Researcher: The target is a DUF1918 domain-containing protein from Halobacteria.

Target sequence: MAEFSTGDTVRIDIPDETDPDHDSYHGGHGRIIDVVKGEITTITGEQIEEPRYRIRLSDGEELELPAHAIRPPIQ

Starting antibody Fv: VH: QVQLVQSGAEVKKPGASVKVSCKASGYSSIFYWMHWVRQAPGQGLEWMGETFPFDGISTYNEKFKGKATMTRDTSTSTAYMELSSLRSEDTAVYYCTIEPPGDIPFAYWGQGTLVTVSS VL: DIVMTQTPLSLSVTPGQPASISCRSSQSLLLSDGSSLLEWYLQKPGQSPKLLIYKASNRFSGVPDRFSGSGSGTGFTLKISRVEAEDVGVYYCFQDYKLPLTFGGGTKLEIK

Here is the predicted structure of the unmutated complex.
């Protein structure tokens, strides 16, 4: 599990061009405001943890993304 | 050790502009957030806006949209704040401060720049 | 906008005595992990603000242990267990929870 904490700077990584969020957010940067725990139920009925992050983008917009949609910044 | 050094005091006439600089040194990460804070004489602190120097995008307190323009020059590690169409109520000390990555916001502040607007 | 309300506006304290400053936010500052995004700053006369407490209760590096912060959600307190002469200045609470970021109105501490 990629682990990010409140205050971390992250890059948005949504490489699938068919995802409606790709054009809006892919390659952007933000700061994590809150780490929100979530659960998903698998098709077999299992509950698994999937963390989500509330992120304030550099333009001030806030959104919530799953861990797989964010990466450490590239320099 | 992190230091923020601001440009010197300015005296301006109404209608002029001023550009305040804030040079960051001693900070190794490029992924910090630069903020500007105003303090009018005898008054409290007021957040004006922020810039993420990596991408140069700024977000403003609505009160200062159209008045303040925040920019940066990454090659010199310097942030800038320009105030346009100055009026006497813009007389204040203007601070820069850094929000580094991690849990500790506004740990480092510039020394402040007094901007005086008078006829 | 989140309004930060401090009380009292000023206080005058005999050296060695305790002091207590309150801050209330118009909205909850609570995060999912139970912490709150609330900071305390001290601005000594003629100086830039200096961070004292972050996330409501954590002392910043170099801050004496006579300073402590408490509270959660919308109500917060800064306490000084024994006031010293160097504690004179204006204390501000601050939230980094939601834009625009906002400070409280300040509490002036004086020695009597």
């Amino acid at each position: 599990m990629a682990e990010f904490s409140t205050g971390d700077t992250v890059r948005i990584d949504i490489p699938d061009e068919t995802d409606p969020d790709h054009d809006s957010y892919h390659g952007g940067h933000g700061r994590i405001i809150d780490v929100v725990k979530g659960e998903i139920t698998t098709i077999t009925g299992e509950q698994i943890e999937e963390p989500r992050y509330r992120i304030r983008l550099s333009d001030g917009e806030e959104l919530e993304l799953p861990a797989h949609a964010i990466r450490p910044p590239i320099q | 050790q992190v230091q923020l050094v601001q440009s010197g005091a300015e005296v301006k006439k109404p209608g002029a502009s001023v550009k305040v600089s804030c040079k960051a040194s001693g900070y190794s990460s490029i992924f910090y957030w630069m903020h500007w804070v105003r303090q009018a004489p005898g008054q409290g602190l007021e957040w004006m806006g922020e810039t993420f120097p990596f991408d140069g995008i700024s977000t403003y307190n609505e009160k200062f949209k159209g008045k303040a323009t925040m920019t940066r020059d990454t090659s010199t590690s310097t942030a800038y704040m320009e105030l346009s169409s100055l009026r006497s109520e813009d007389t204040a000390v203007y601070y820069c401060t850094i929000e580094p990555p991690g849990d500790i916001p506004f740990a480092y502040w510039g020394q402040g720049t007094l901007v005086t607007v008078s006829s | 906008d989140i309004v930060m309300t401090q009380t009292p506006l000023s206080l005058s304290v005999t050296p060695g005595q305790p002091a207590s400053i309150s801050c209330r936010s118009s909205q909850s500052l609570l995060l999912s992990d139970g912490s709150s995004l609330l900071e305390w700053y001290l601005q000594k006369p003629g100086q830039s603000p200096k961070l004292l407490i972050y996330k409501a209760s954590n002392r910043f590096s170099g801050v004496p242990d006579r300073f402590s912060g408490s509270g959660s959600g919308t109500g917060f307190t800064l306490k000084i267990s024994r006031v010293e002469a160097e504690d004179v200045g204006v204390y501000y609470c601050f939230q980094d929870y939601k834009l625009p970021l906002t400070f409280g109105g300040g509490t002036k501490l004086e020695i009597k």

Modeller: All structures and binding changes here are computed predictions, unconfirmed by measurement.

Researcher: The first candidate is H:F52Y + H:I57S + L:L99E, numbered sequentially along the heavy (H:) and light (L:) chains, with target residues unprefixed. H:F52 rests against T9, H29 and S58, H:I57 against S58 and D59, and L:L99 against R56 and G60. What happens?

Modeller: It is predicted to bind much more weakly than the start, which remains the incumbent. No reliable pose emerges. Making these hydrophobic side chains more polar may spoil their packing, but no single substitution can be blamed.

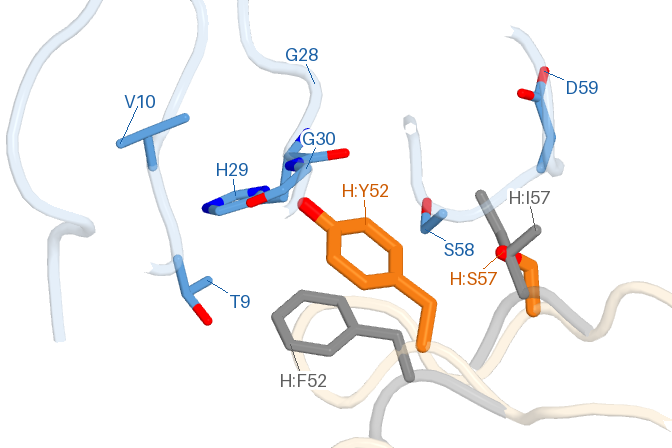
H:F52Y + H:I57S overlaid on the earlier pose near T9, H29, S58 and D59, with old side chains gray, new ones orange and target residues blue. The close-ups each come from a single predicted structure, whose polar contacts are dashed; a bond that most other predictions lack is treated as absent in the text.

Researcher: What about H:W33F? This CDR-H1 tryptophan lies against G30, R31 and S58.

Modeller: That candidate is predicted to bind more weakly. Phenylalanine reaches only S58, and H:F31 loses T9. The smaller ring probably cannot span the surface that the indole covers.

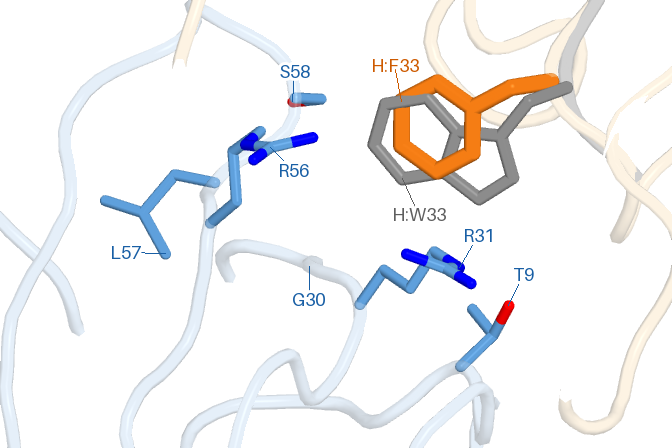
H:W33F beside G30, R31 and S58.

Researcher: Take H:F52Y + L:D96K + L:L99M. H:F52 contacts T9, H29 and S58, L:D96 forms a salt bridge with R56, and L:L99 touches R56 and G60.

Modeller: Predicted binding is about the same, so the incumbent stays. The tyrosine loses T9 but hydrogen-bonds to H29, which H:F31 now touches too. The lysine has a backbone hydrogen bond to R56 in place of the salt bridge, and methionine keeps only R56. Gains and losses may cancel.

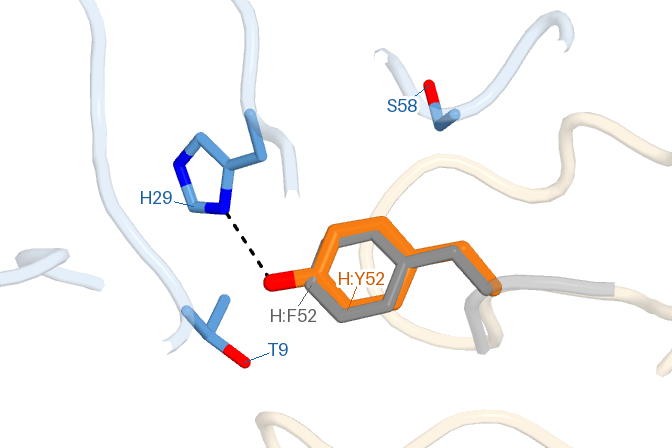
H:F52Y with T9, H29 and S58.

Researcher: And H:D55L + H:P100A + L:L99F? H:D55 hydrogen-bonds to S58, H:P100 has no lasting target contact, and L:L99 meets R56 and G60.

Modeller: This is predicted to bind far more weakly, and its placement is uncertain. Leucine cannot make aspartate's hydrogen bond, phenylalanine may crowd R56, and removing proline could loosen CDR-H3.

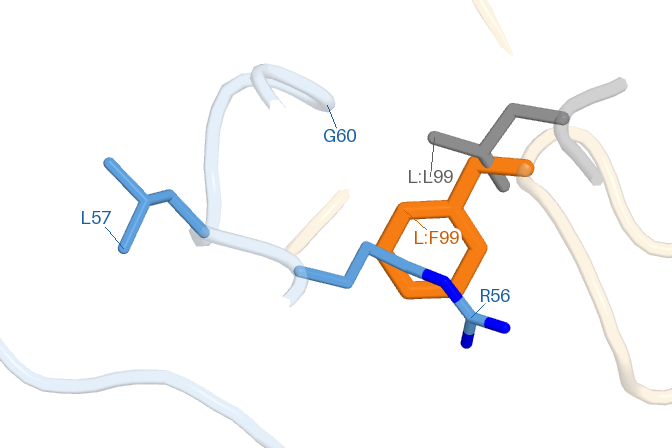
L:L99F near R56, L57 and G60.

Researcher: Next is L:D33Q + L:Y97L + L:K98M. L:Y97 leans on R54 and hydrogen-bonds through its backbone to R56, while L:D33 grazes D34 and L:K98 grazes R56.

Modeller: The prediction is that it binds much more weakly. With no dependable pose, I can only suspect the loss of the aromatic ring, a good partner for arginine's flat guanidinium group.

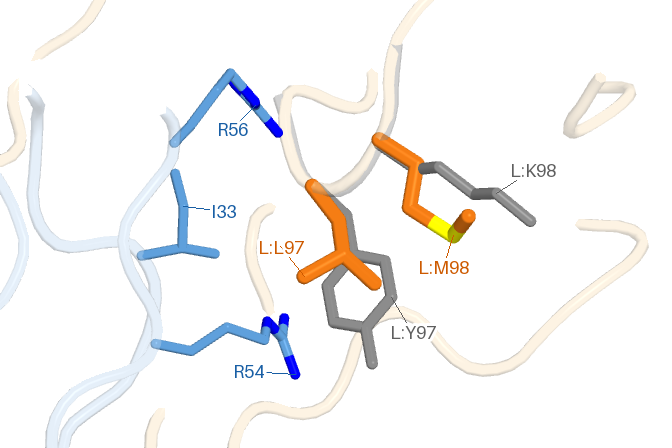
L:Y97L + L:K98M overlaid on the earlier pose near I33, R54 and R56.

Researcher: How does L:L31R fare? That CDR-L1 leucine sits against D34.

Modeller: It is predicted to bind far more weakly. Yet arginine keeps D34 and adds packing and a hydrogen bond with T6, which H:D103 now also rests against. The contacts do not explain the loss.

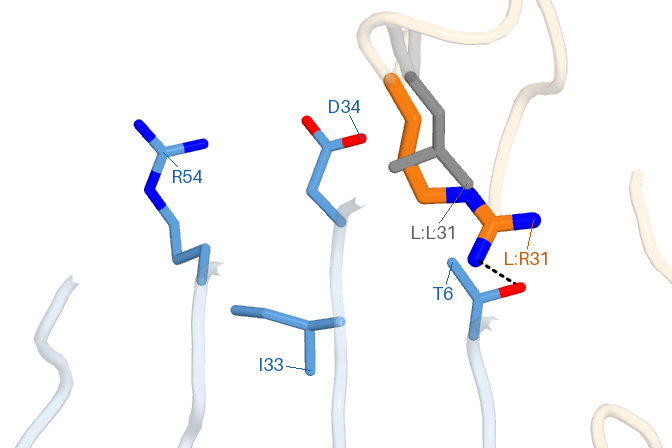
L:L31R beside T6 and D34.

Researcher: Consider H:F31Y. The phenylalanine touches T9, P73 and Q75, and its backbone hydrogen-bonds to T9.

Modeller: This candidate is predicted to bind more tightly and becomes the incumbent. Tyrosine retains the T9 and P73 interactions, trades Q75 for H29, and hydrogen-bonds to the backbone of I74. Its hydroxyl probably adds an anchor while the ring preserves the packing.

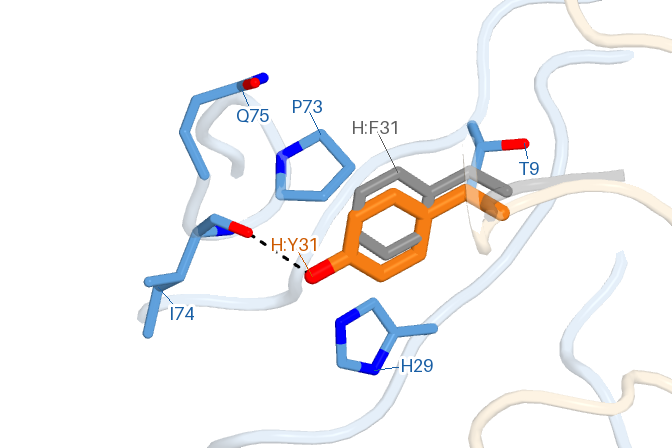
H:F31Y among T9, H29, P73, I74 and Q75.

Researcher: On that background, what of H:W33S + H:F52Q + L:L31N? H:W33 covers G30, R31 and S58 and now hydrogen-bonds to T9. H:F52 meets T9, H29 and S58, and L:L31 meets D34.

Modeller: It is predicted to bind much more weakly, with no trustworthy pose. Replacing both aromatics with smaller polar residues plausibly strips away central packing, though the light-chain substitution may contribute.

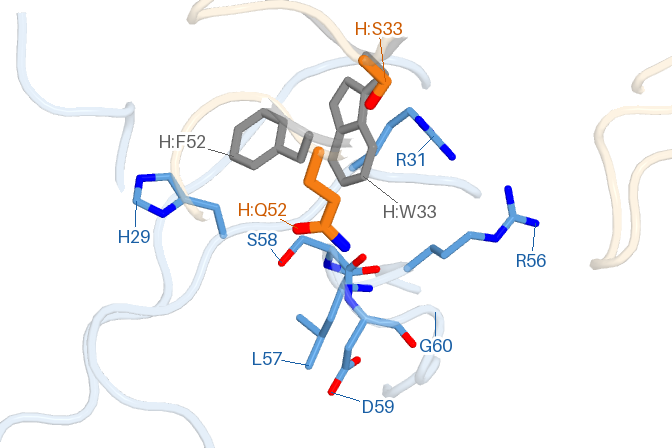
H:W33S + H:F52Q overlaid on the earlier pose near H29, R31 and S58.

Researcher: And H:T59F + L:L31Y + L:L99F? H:T59 hydrogen-bonds to the backbone of S58, D59 and G60. L:L31 contacts D34, and L:L99 contacts R56 and G60.

Modeller: Compared with the incumbent, it is predicted to bind far more weakly, and it cannot be placed reliably. The rings may be too bulky, and phenylalanine lacks the hydroxyl that threonine offers the target's backbone.

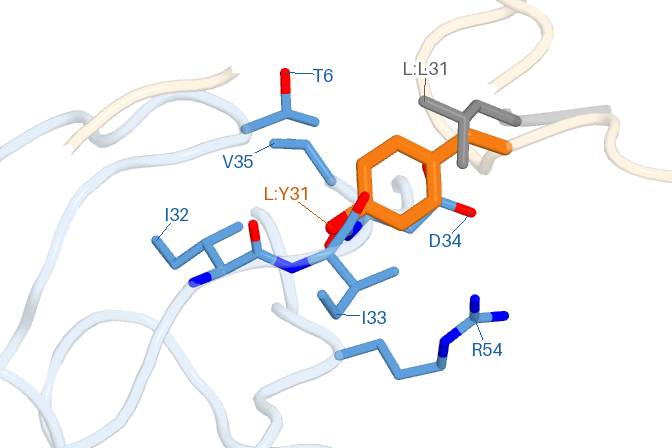
L:L31Y overlaid on the earlier pose near T6, D34 and R54.

Researcher: Now H:F54Y + H:E99Q + H:F106L. H:F54 touches H29, H:E99 lies against R31 in a salt bridge, and H:F106 has no persistent target contact.

Modeller: It is predicted to bind about as tightly, and is not carried forward. Tyrosine still meets H29, glutamine stays against R31 without the salt bridge, and leucine remains unengaged. This suggests the charge at H:99 is dispensable, unless the other substitutions compensate.

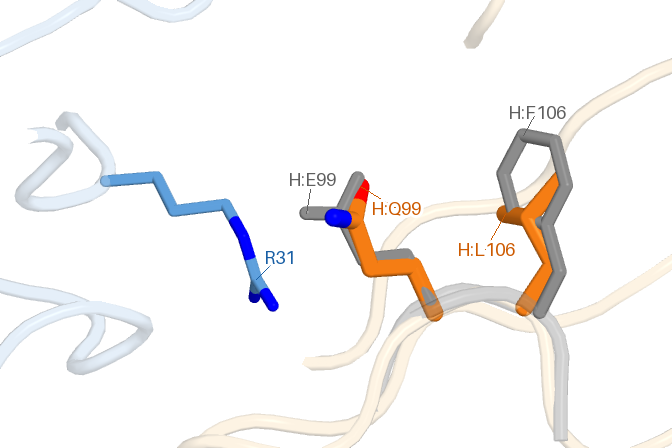
H:E99Q + H:F106L shown with R31.

Researcher: What does H:W33E do? It replaces the indole that spans G30, R31 and S58 and hydrogen-bonds to T9.

Modeller: The candidate is predicted to bind more weakly. Glutamate only brushes R31, H:E50 loses its salt bridge to R31, and H:Y31 loses P73 and its bond to I74. H:F52 picks up G30 and R31, and H:F54 picks up T9. As with H:W33F, the broad indole seems to be missed, and a charge complementary to R31 does not replace it.

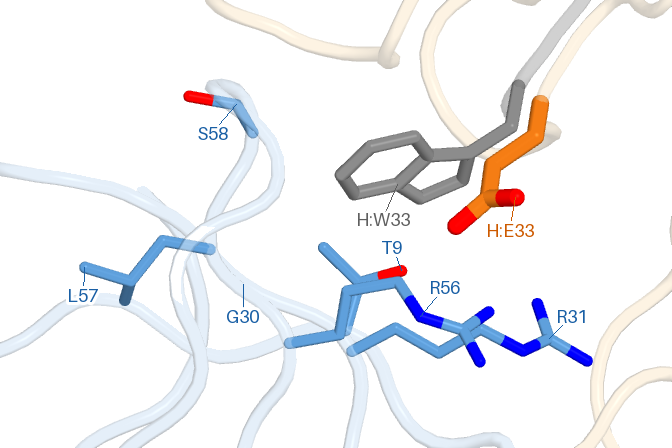
H:W33E beside T9, G30, R31 and S58.

Researcher: Then H:F54L + L:L31F + L:Y97R. The old side chains contact H29, D34 and R54 respectively, and the L:Y97 backbone bonds to R56.

Modeller: This combination is predicted to bind much more weakly, without a credible pose. Arginine at L:97 removes the ring and could repel R54 and R56, but its effect is not isolated.

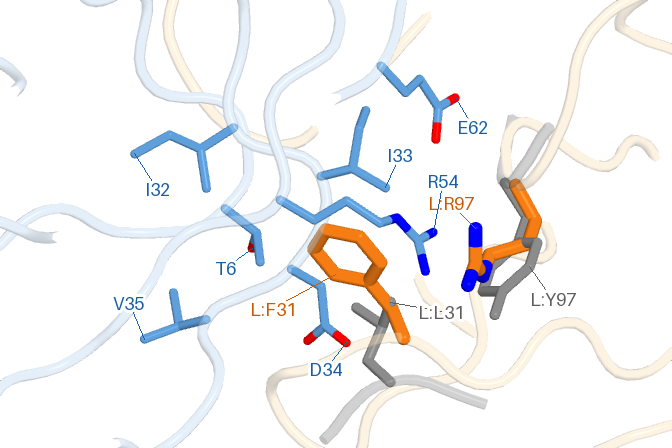
L:L31F + L:Y97R overlaid on the earlier pose near D34, R54 and E62.

Researcher: How about H:Y31H + H:F52L + H:I57L? H:Y31 touches T9, H29 and P73, with hydrogen bonds to T9 and I74. H:F52 covers T9, H29 and S58, and H:I57 covers S58 and D59.

Modeller: It is predicted to bind far more weakly. Histidine keeps just P73 and the bond to the I74 backbone, and each leucine keeps only S58. Thinner packing around T9 and H29 is a likely cause.

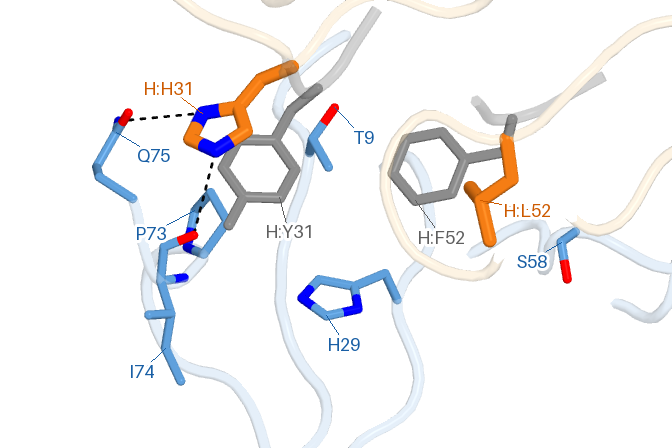
H:Y31H + H:F52L with T9, H29, S58, P73 and I74.

Researcher: In CDR-H3, take H:E99A + H:P101D + H:D103P. H:E99 has its salt bridge to R31, while H:P101 skims G7 and T9, and H:D103 skims T6 and G7.

Modeller: Predicted to bind more tightly, this becomes the incumbent. H:D101 hydrogen-bonds to the backbone and side chain of T9, despite the like charge of nearby D8. H:A99 only grazes R31, H:P103 grazes T6, and the salt bridges from H:E99 and H:E50 to R31 disappear. The new bonds may outweigh those costs, and moving the proline may favorably reshape the loop, but the credit belongs to the set.

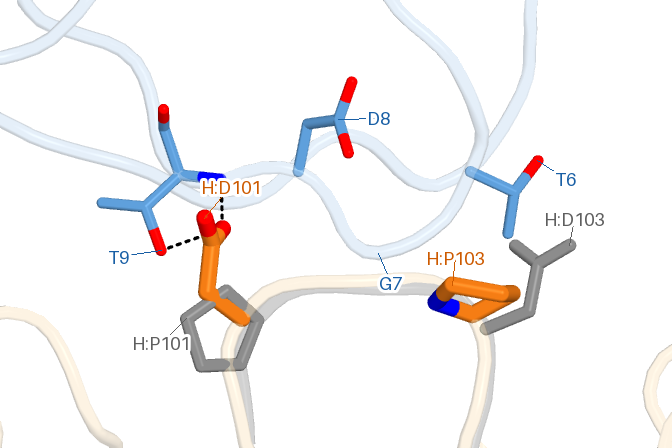
H:P101D + H:D103P alongside T6, G7, D8 and T9.

Researcher: What about L:L31D? The leucine now rests against both T6 and D34.

Modeller: That is predicted to bind much more weakly, with no reliable pose. Repulsion from D34 is possible, but arginine also fared badly here, so a preference for leucine's shape and nonpolar character fits better.

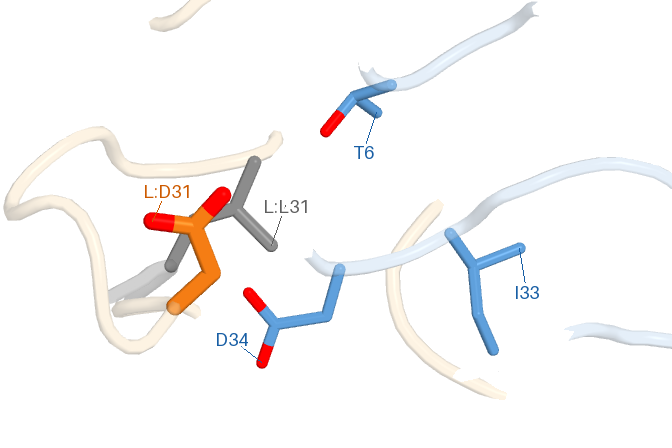
L:L31D near T6, I33 and D34.

Researcher: And H:P53F + H:F106L + H:A107L? None of the old residues consistently touches the target.

Modeller: The candidate is predicted to bind more tightly and takes over as incumbent. The new residues make no lasting contact either. Elsewhere, H:Y31 shifts its packing from T9 to H29, H:W33 loses its hydrogen bond to T9, and H:T59 loses packing against D59. These contacts do not explain the gain, which may come from how the loops are supported.

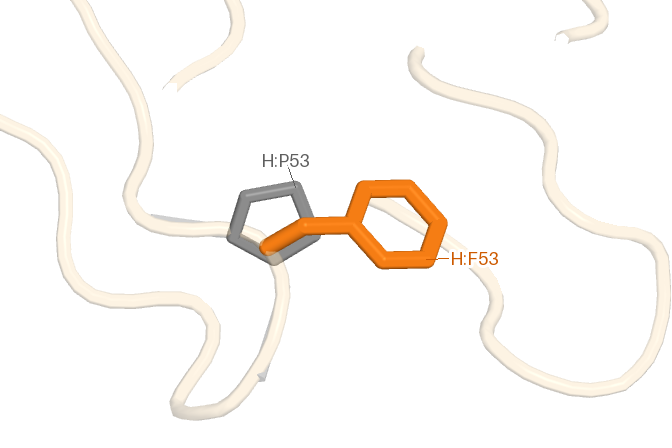
H:P53F, with no target residue close enough to draw.

Researcher: Consider H:F54D + H:I57L + L:L101G. H:F54 touches H29, H:I57 touches S58 and D59, and L:L101 just reaches R56.

Modeller: Predicted binding is essentially unchanged, so the incumbent stays. Aspartate only brushes H29, leucine keeps just D59, and glycine has no stable contact. H:W33 gains packing with T9, while H:Y31 loses packing with I74, L:L37 loses T6, and L:D96 loses its salt bridge to R56. The contacts do not explain why these losses cost so little.

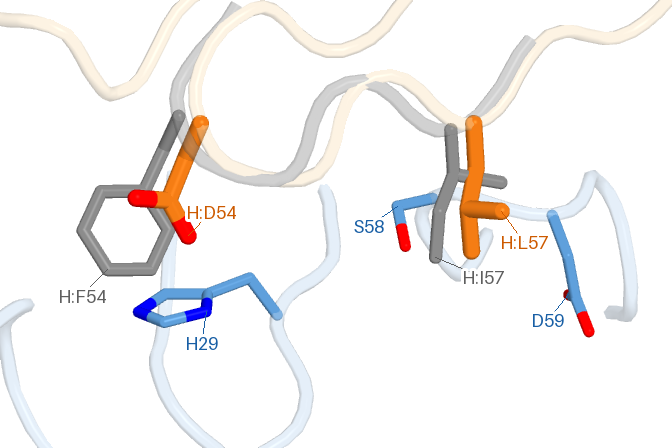
H:I57L + H:F54D with H29, S58 and D59.

Researcher: Which design is best overall?

Modeller: The one carrying H:F31Y + H:P53F + H:E99A + H:P101D + H:D103P + H:F106L + H:A107L. It is predicted to bind far more tightly than the start, with a confidently modelled interface.

Final design: VH: QVQLVQSGAEVKKPGASVKVSCKASGYSSIYYWMHWVRQAPGQGLEWMGETFFFDGISTYNEKFKGKATMTRDTSTSTAYMELSSLRSEDTAVYYCTIAPDGPIPLLYWGQGTLVTVSS VL: DIVMTQTPLSLSVTPGQPASISCRSSQSLLLSDGSSLLEWYLQKPGQSPKLLIYKASNRFSGVPDRFSGSGSGTGFTLKISRVEAEDVGVYYCFQDYKLPLTFGGGTKLEIK

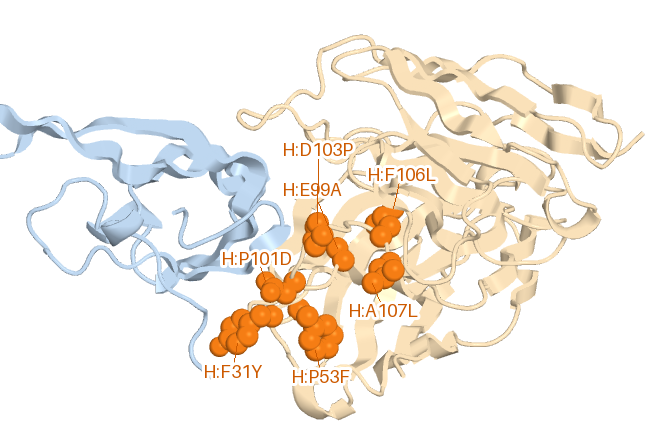
The whole final complex, with the target pale blue, the binder pale orange and side chains that differ from the start as orange spheres.

Researcher: So what does this target want from a binder?

Modeller: The predictions favor broad aromatic packing combined with hydrogen bonds to the target's backbone. Single substitutions give the clearest evidence: tyrosine at H:31 to reach I74, tryptophan at H:33 across G30, R31 and S58, and leucine at L:31 against T6 and D34.

Combined substitutions suggest, less firmly, keeping an aromatic ring at H:52, small hydrogen-bonding side chains at H:55 and H:59 near S58, tyrosine at L:97 against R54, and leucine or methionine at L:99 against R56. The predictions also favor the revised CDR-H3, with H:D101 bonding to T9, and the hydrophobic set at H:53, H:106 and H:107. H:54 and the salt bridges from H:99 and L:96 appear more negotiable.

They argue against shrinking H:W33, putting either charge at L:31, or replacing several hydrophobic contact residues with polar ones at once. On this surface, preserving fit appears to matter more than pairing opposite charges.